Substitutions in a nanobody against UPF0311 protein J4H85_10200

The target is UPF0311 protein J4H85_10200 from Micrococcales.

Target sequence: MPKDPPRPEPPEPPELRFFARLTIRVDAPVETGTIGSERHRIIHITGGTVEGPRIRGEILPAGADFQVIRSETATDLLAKYAIRTEDDEVLIVENVGVRTASPADVERIAAGLPVPPERVYFRCVPRLIGSGAWSWVEDRVFVGAGQRFPDRVQVDVFEVA

Starting nanobody, numbered sequentially along the chain: EVQLVESGGGLVQPGGSLRLSCAASGGTISSYSIGWFRQAPGKEREFVAAISWKKKLIAYADSVKGRFTISADNSKNTAYLQMNSLKPEDTAVYYCAKAREGQVTDWGQGTLVTVSS

Modelled complex:
């Protein structure tokens, strides 16, 4: 029997194009406790800004992040909110993500202290649904890199070309 | 529900020192994380320092490490920021902030610090 062939070389990754920085203001979490087998909490979104090469706007104060505290190191994120652009169009954001860090760094985050971004894995897949001139965003895949600050959540959103 | 009142700002020469105070009411300072942010004109508000009494954690922004010291006095329900070796780049409005569960929930009104010759 011939030996297995070598594994193929990885292809080049798709290109990422910067779309926007979301700066998301939030309230303290609302604890719902353990529901089913997992600890949940809800974080209200109170506003924010959107800044990118082709988009400027504000985040409407009507959304929330539904979090599942999966372990000492991992939090699952499910957020829904809306953006109003400066030209008065609307984008709906449905964002699924994960945030992982060492137990010590999770504790620092919970204490309202900053943690260097290289020690926190915070990645997400925002789905965008836009009105008017923004209707094209629904036909694209976006990814995001998040950073949790004590006073805000920042998500850099990239279009997968 | 929690009020934060900053004091101690003013005009100081480069190399000088100031001590900022943040008096908290409506809660026990040791139950929260409390800290300082600053905002210079035309710039975004940035983190300076914070202390979590309950978790025994202290953090500083890189730009102030070694020059600024945060502390708290539970008997006076007050946090302090000792600012030494001040530079013109430290000119800003300094805000006291309270955080719960990792998120700032309350801000003070701010106190102006100006570092100028």
């Amino acid at each position: 029997m011939p030996k297995d062939p070598p594994r193929p070389e990885p292809p080049e990754p798709p290109e990422l194009r910067f779309f926007a920085r979301l700066t998301i203001r939030v309230d303290a979490p609302v604890e719902t406790g353990t529901i089913g087998s997992e600890r949940h909490r809800i974080i209200h979104i109170t506003g924010g800004t959107v800044e990118g090469p082709r988009i400027r706007g504000e985040i409407l104060p009507a959304g929330a992040d539904f979090q599942v505290i999966r372990s000492e190191t991992a939090t699952d994120l499910l957020a829904k909110y809306a953006i109003r652009t400066e030209d008065d169009e609307v984008l709906i954001v449905e964002n699924v993500g994960v945030r992982t860090a060492s137990p010590a760094d999770v504790e620092r985050i919970a204490a309202g202290l900053p943690v260097p971004p290289e020690r926190v894995y915070f990645r997400c897949v925002p789905r965008l649904i836009g009105s008017g001139a923004w209707s094209w965003v629904e036909d694209r895949v976006f990814v995001g890199a998040g950073q949790r600050f004590p006073d805000r959540v920042q998500v850099d959103v990239f279009e997968v070309a | 529900e929690v009020q934060l009142v900053e004091s101690g700002g003013g005009l100081v020469q480069p190399g000088g020192s100031l001590r900022l105070s943040c008096a908290a009411s409506g809660g026990t300072i040791s139950s929260y994380s409390i800290g300082w942010f600053r905002q210079a004109p035309g710039k975004e508000r940035e983190f300076v320092a914070a202390i979590s009494w309950k978790k025994k954690l202290i953090a500083y922004a890189d730009s102030v490490k070694g020059r600024f010291t945060i502390s708290a006095d539970n008997s006076k329900n007050t946090a302090y920021l000792q600012m030494n070796s001040l530079k013109p780049e430290d000119t800003a409005v300094y805000y006291c902030a309270k955080a719960r569960e990792g998120q700032v929930t309350d801000w003070g009104q701010g106190t102006l610090v100006t570092v100028s010759s």

All structures and binding effects here are computed, not measured.

Step 1. Changing isoleucine 34 to valine, glycine 102 to phenylalanine and glutamine 103 to glycine is predicted to preserve the starting nanobody's affinity. In CDR3, Gly102 and Gln103 give up hydrogen bonds to target Val26, Ala110, Arg148 and Pro150. The pose shifts, Phe102 lies against target Val26, Pro29, Arg41 and Ile43, and binder Glu101 forms a salt bridge with that arginine. Position 34 has no steady contact either way. The new interactions may simply offset those lost, and the start remains the parent sequence.

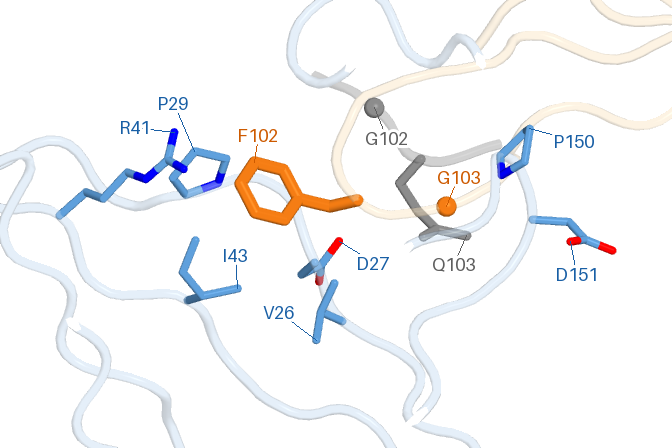
Glycine 102 to phenylalanine and glutamine 103 to glycine, with the old binder overlaid on the new pose, old side chains gray, new ones orange, and target residues including Val26, Pro29 and Arg41 blue. In every panel, a dashed line is a polar contact in that particular model; the discussion ignores those that don't recur across predictions.

Step 2. The change of serine 33 to proline, alanine 59 to leucine and threonine 105 to tyrosine seems to hurt predicted binding badly. No reliable complex emerges. In the parent sequence, Ser33 hydrogen-bonds to the backbone of target Ala111, which proline cannot do. Ala59 meets target Leu113 and Pro114, and Thr105 meets target Ala28, so larger residues may crowd either spot.

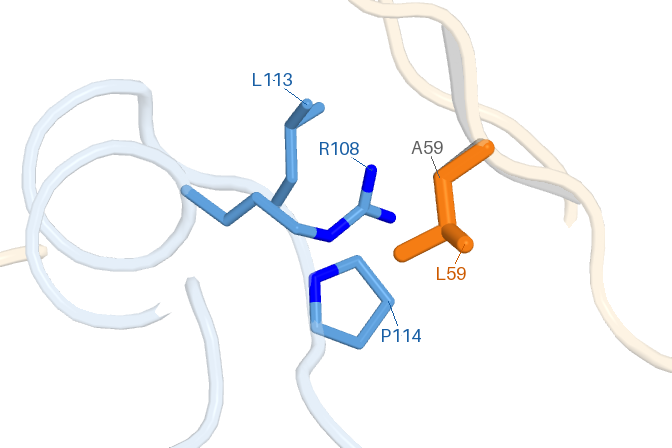
Alanine 59 to leucine, overlaid on the earlier pose beside target Leu113 and Pro114.

Step 3. With serine 52 to phenylalanine, leucine 57 to glutamine and glutamine 103 to lysine, modelled binding worsens sharply. The nanobody cannot be placed with confidence. Glutamine may be too polar to replace Leu57 against target Arg108 and Leu113, while Lys103 puts a positive charge where glutamine hydrogen-bonds to target Arg148.

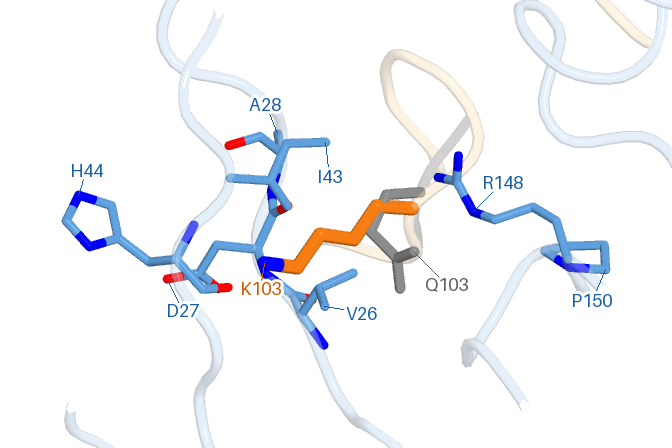
Glutamine 103 to lysine, overlaid on the earlier pose near target Val26, Arg148 and Pro150.

Step 4. The variant with isoleucine 34 to valine and arginine 100 to serine is predicted to engage the target more strongly than the parent sequence does. Arg100 rests against target Ala28, whereas Ser100 only grazes Ala28 and Pro29, and position 34 still lacks a steady partner. The contacts do not explain the gain. Both substitutions enter the parent sequence.

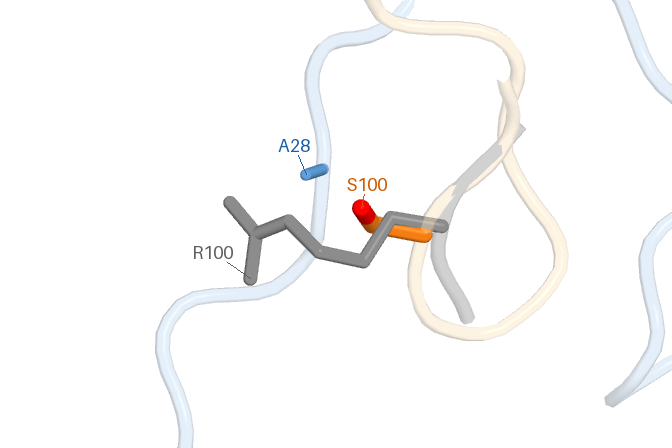
Arginine 100 to serine beside target Ala28.

Step 5. Where serine 100 to arginine, valine 104 to isoleucine and threonine 105 to serine are combined, computed affinity falls steeply. No convincing pose remains. The starting nanobody has a pose with Arg100, so the reversal is probably not the whole cause. Val104 sits against target Pro150 and Asp151 and shares a backbone hydrogen bond with the proline, a fit that isoleucine's extra carbon might disturb.

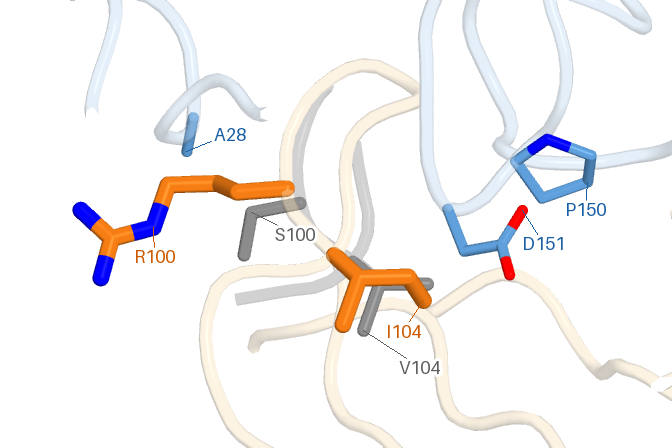
Valine 104 to isoleucine and serine 100 to arginine, with target Ala28, Pro150 and Asp151.

Step 6. The predicted outcome for serine 52 to lysine, glycine 102 to phenylalanine and glutamine 103 to glycine, against the parent sequence, is a wash. Lys52 meets target Ala111 more fully than serine does, but binder Lys55 loses that contact. The pose shifts as in step 1, trading CDR3 hydrogen bonds for a ring against target Val26, Ala28, Pro29, Arg41 and Ile43 and a salt bridge from binder Glu101. Nothing is carried forward.

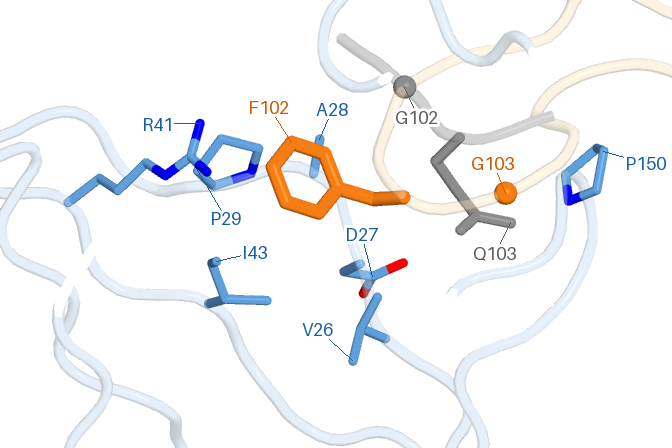
Glycine 102 to phenylalanine and glutamine 103 to glycine near target Pro29, Arg41 and Ile43, with the old binder overlaid on the new pose.

Step 7. Changing glycine 102 to tyrosine, glutamine 103 to glutamate and valine 104 to glycine is predicted to reduce affinity greatly. The binding mode becomes uncertain. Glutamate cannot donate the hydrogen bonds that Gln103 makes to the target backbone at Val26 and Pro150, and Gly104 has no side chain to cover target Pro150 and Asp151. Either could contribute.

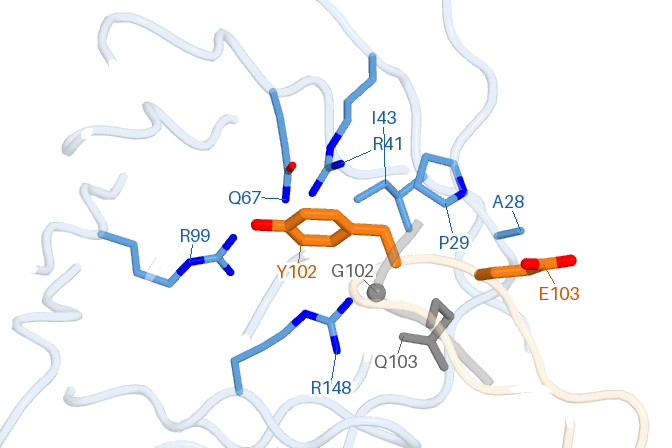
Glycine 102 to tyrosine and glutamine 103 to glutamate, overlaid on the earlier pose near target Arg41, Ile43 and Arg148.

Step 8. The change of serine 33 to isoleucine and alanine 50 to leucine seems to hurt considerably in the prediction. It yields no dependable pose. Ile33 lacks the hydroxyl that bonds to target Ala111, and Leu50 adds bulk where alanine just reaches target Leu113. A light contact need not mean there is room to fill.

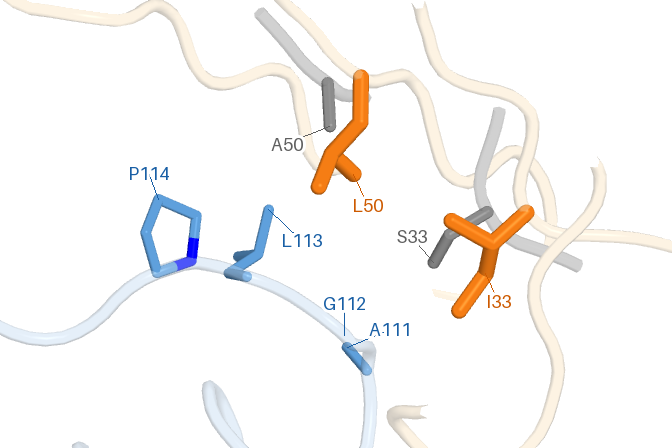
Alanine 50 to leucine and serine 33 to isoleucine beside target Ala111, Gly112 and Leu113.

Step 9. With serine 52 to tyrosine, leucine 57 to asparagine and glycine 102 to serine, expected binding worsens markedly. There is no trustworthy complex to inspect. As in step 3, an aromatic residue at 52 accompanies a polar one at 57, so crowding near target Ala111 cannot be separated from lost packing against target Arg108 and Leu113, or from any effect of Ser102.

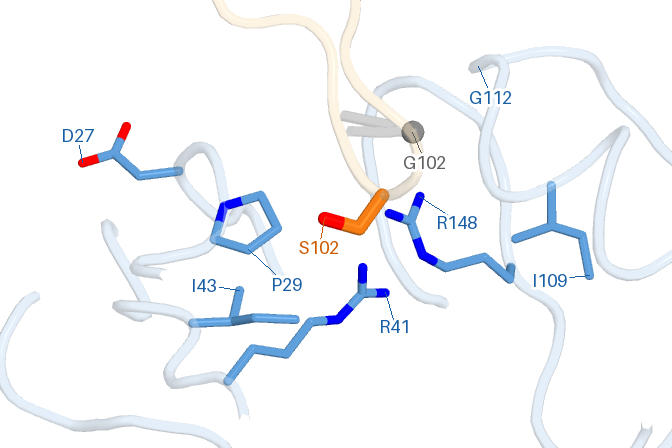
Glycine 102 to serine, overlaid on the earlier pose near target Ile109 and Arg148.

Step 10. The variant with leucine 57 to threonine and serine 100 to histidine is predicted to engage the target far less strongly than the parent sequence does. Its placement is unresolved. Binder Ser52 is untouched this time, which strengthens the inference that target Leu113 and the aliphatic stem of Arg108 prefer leucine opposite them. His100 could also interfere near target Ala28 and Pro29.

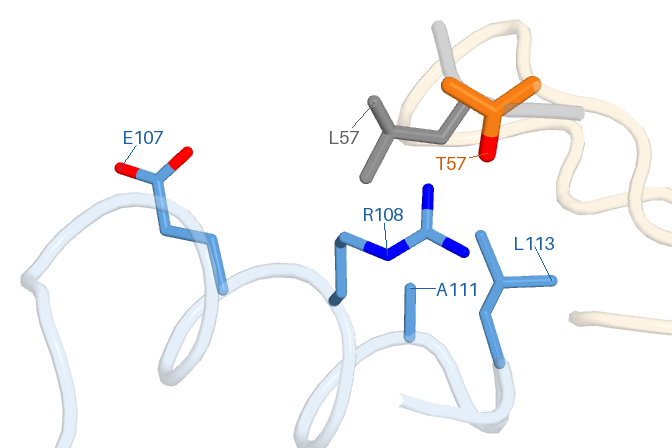
Leucine 57 to threonine beside target Arg108 and Leu113.

Step 11. Where lysine 55 to arginine, glycine 102 to asparagine and glutamine 103 to phenylalanine are made, modelled affinity is preserved. Arg55 turns a packing contact with target Glu107 into a salt bridge. Asn102 keeps both of glycine's backbone hydrogen bonds and reaches target Ile109. Phe103 exchanges glutamine's hydrogen bonds for packing against target Val26, Pro29, Ile43, Arg148 and Val153. This patch apparently accepts a ring from either 102 or 103, but the parent sequence stays.

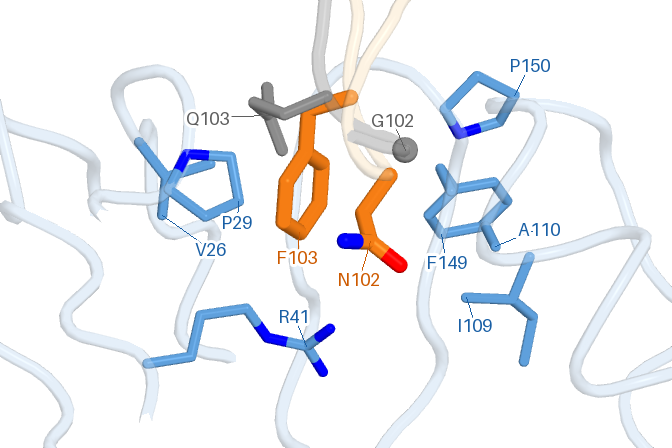
Glutamine 103 to phenylalanine and glycine 102 to asparagine, with target Val26, Pro29, Ile109 and Ala110.

Step 12. The computed outcome for glutamate 101 to tryptophan, glutamine 103 to glycine and valine 104 to phenylalanine is a large loss. No clear pose is found. Gly103 is tolerated in steps 1 and 6, albeit beside Phe102, so suspicion falls on the new rings. Trp101 removes a like-charge pairing with target Glu31 but may be too bulky by target Pro29, as may Phe104 by target Pro150.

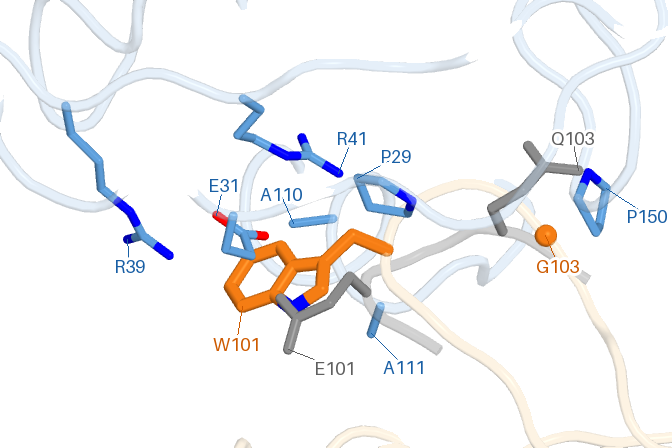
Glutamate 101 to tryptophan and glutamine 103 to glycine near target Pro29, Glu31 and Arg41.

Step 13. Changing serine 33 to lysine, serine 52 to histidine and serine 100 to tyrosine is predicted to weaken affinity severely. The complex is no longer well defined. Ser33 and Ser52 both face target Ala111, and Ser100 skims target Ala28 and Pro29. Enlarging all three may prevent a close approach, besides removing Ser33's hydrogen-bonding hydroxyl.

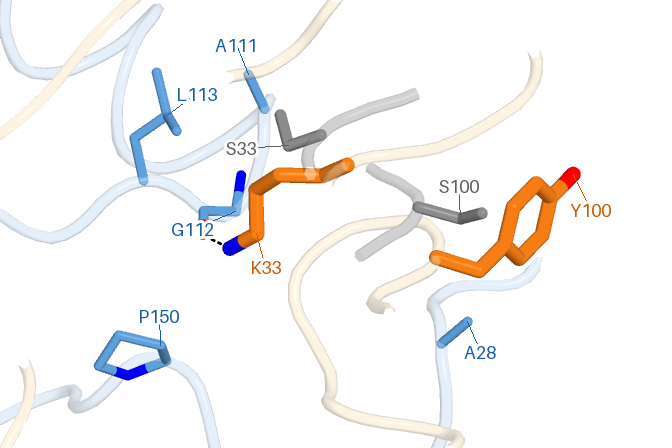
Serine 33 to lysine and serine 100 to tyrosine, with target Ala28, Ala111 and Gly112.

Step 14. The change of alanine 59 to serine and glutamine 103 to serine seems to do substantial harm to predicted binding. The nanobody finds no reliable position. Ser59 brings a hydroxyl to nonpolar target Leu113, and Ser103 is probably too short for glutamine's hydrogen bonds. Other variants lose those bonds without penalty, so their loss alone is an incomplete explanation.

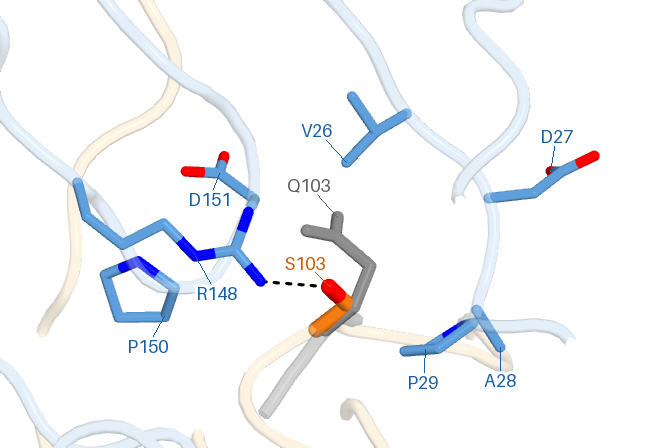
Glutamine 103 to serine near target Val26, Arg148 and Pro150.

Step 15. With serine 52 to asparagine, glutamine 103 to glycine and threonine 105 to serine, predicted binding holds. Asn52, like serine, only brushes target Ala111, Gly103 loses glutamine's hydrogen bonds, and Ser105 lets go of target Ala28. Binder Phe47, Ala50 and Ala59 gain contacts with target Pro150, Leu113 and Pro114 respectively, which may compensate. Gln103 thus appears dispensable even without a ring at 102. The parent sequence is unchanged.

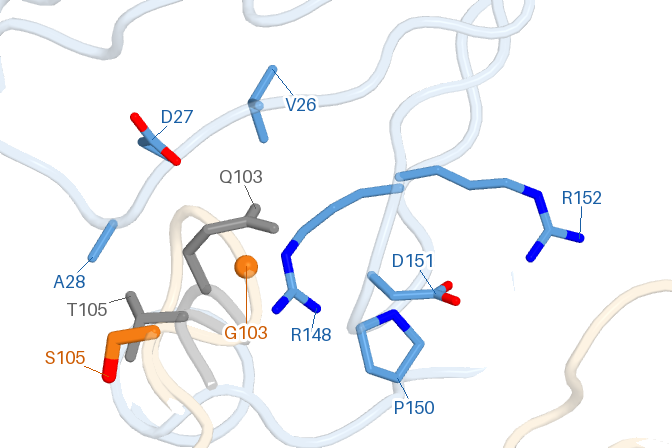
Glutamine 103 to glycine and threonine 105 to serine, with target Val26, Ala28 and Pro150.

Step 16. The variant with alanine 99 to leucine, glycine 102 to phenylalanine and glutamine 103 to glycine is predicted to engage the target far more strongly than the parent sequence does. Leu99 settles against target Gly112, which alanine hardly reaches and which has no side chain to obstruct it. The pose shifts, and Phe102 covers target Val26, Ala28, Pro29, Arg41 and Ile43. The earlier hydrogen bonds from binder positions 102 to 104 disappear, but Phe47, Ala50 and Ala59 add packing, and Glu101 leaves target Glu31 to pair with target Arg41 and Arg99. Phe102 with Gly103 brings no net gain in steps 1 and 6, so Leu99 plausibly completes the fit, although it is not tested alone. All three enter the parent sequence.

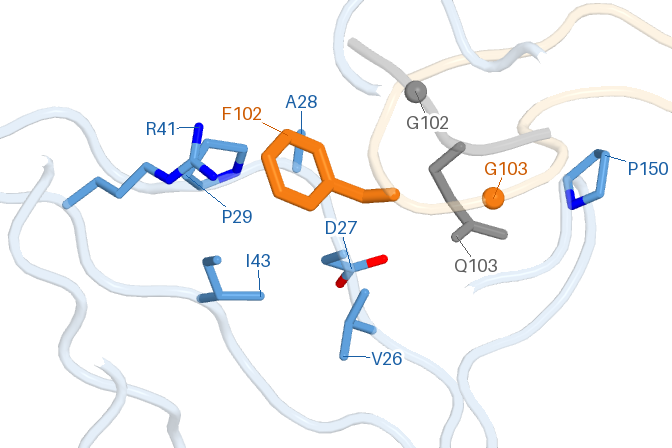
Glycine 102 to phenylalanine and glutamine 103 to glycine near target Val26, Pro29 and Ile43, with the old binder overlaid on the new pose.

Step 17. Where serine 33 to glutamine and glycine 103 to threonine are made, expected affinity drops heavily. Gln33 touches target Ala111 but lacks serine's hydrogen bond. Thr103 gains hydrogen bonds to target Val26 and Pro150, while binder Phe102 exchanges target Ala28 and Arg41 for Arg99, Arg148 and Arg152. The lost bond at 33 or the repositioned ring may outweigh these additions.

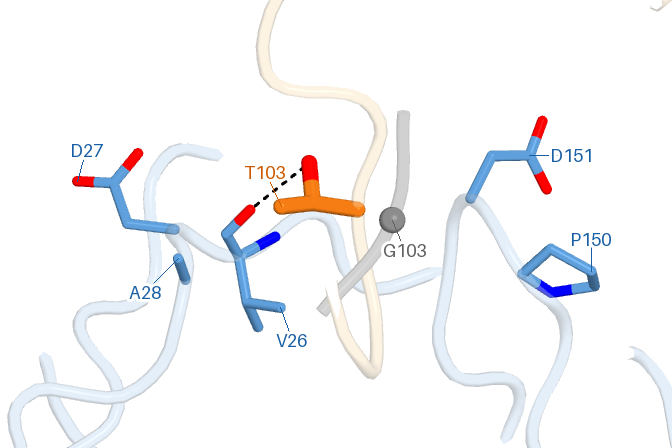
Glycine 103 to threonine beside target Val26, Asp27 and Pro150.

Step 18. The predicted outcome for tyrosine 32 to phenylalanine and serine 100 to threonine, against the parent sequence, is a wash. Neither ring at 32 makes steady contact, and Thr100, like serine, merely grazes target Gly112 and Pro150. Binder Leu99 picks up target Pro150 without evident benefit, and neither substitution is kept.

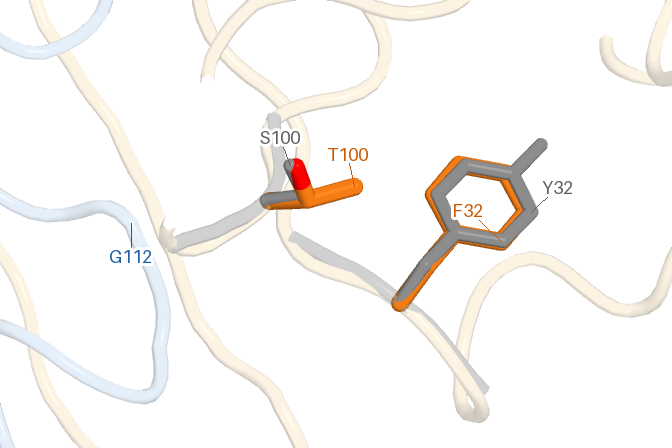
Serine 100 to threonine and tyrosine 32 to phenylalanine, with target Gly112.

The best design comes from step 16 and carries Val34, Leu99, Ser100, Phe102 and Gly103. It is predicted to bind far better than the start, with moderate confidence in the modelled interface.

Final sequence: EVQLVESGGGLVQPGGSLRLSCAASGGTISSYSVGWFRQAPGKEREFVAAISWKKKLIAYADSVKGRFTISADNSKNTAYLQMNSLKPEDTAVYYCAKLSEFGVTDWGQGTLVTVSS

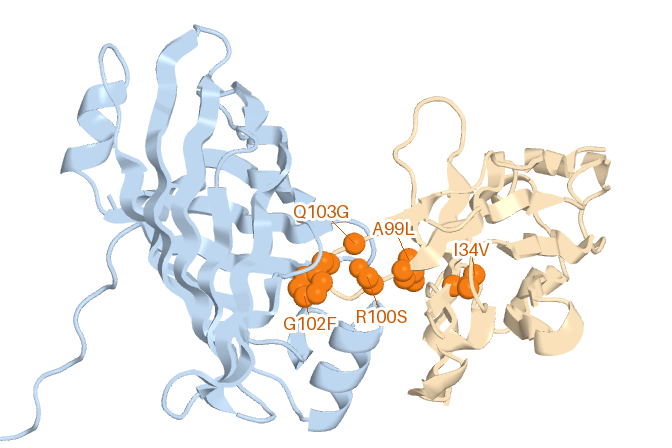
The whole final complex, with the target pale blue, the binder pale orange and side chains that differ from the start as orange spheres.

The predictions favor a CDR3 that combines Leu99 against target Gly112, Phe102 on the largely nonpolar patch around target Val26, Pro29 and Ile43, and glycine at 103. In that pose, acidic Glu101 suits target Arg41 and Arg99, while Val104 and framework Phe37 meet target Asp151. A small serine or threonine fits at binder position 100.

Outside CDR3, they favor Ser33 for its hydrogen bond to target Ala111, Lys55 beside target Glu107, and nonpolar Phe47, Ala50, Leu57 and Ala59 along target Arg108, Leu113 and Pro114. They argue against replacing Ser33, Ala59 or Val104, making position 57 polar, or putting a ring at 52. Every such variant is predicted to bind much worse, though each carries other substitutions too. Overall, this target appears to reward a well-fitted combination of side chains more than added hydrogen bonds.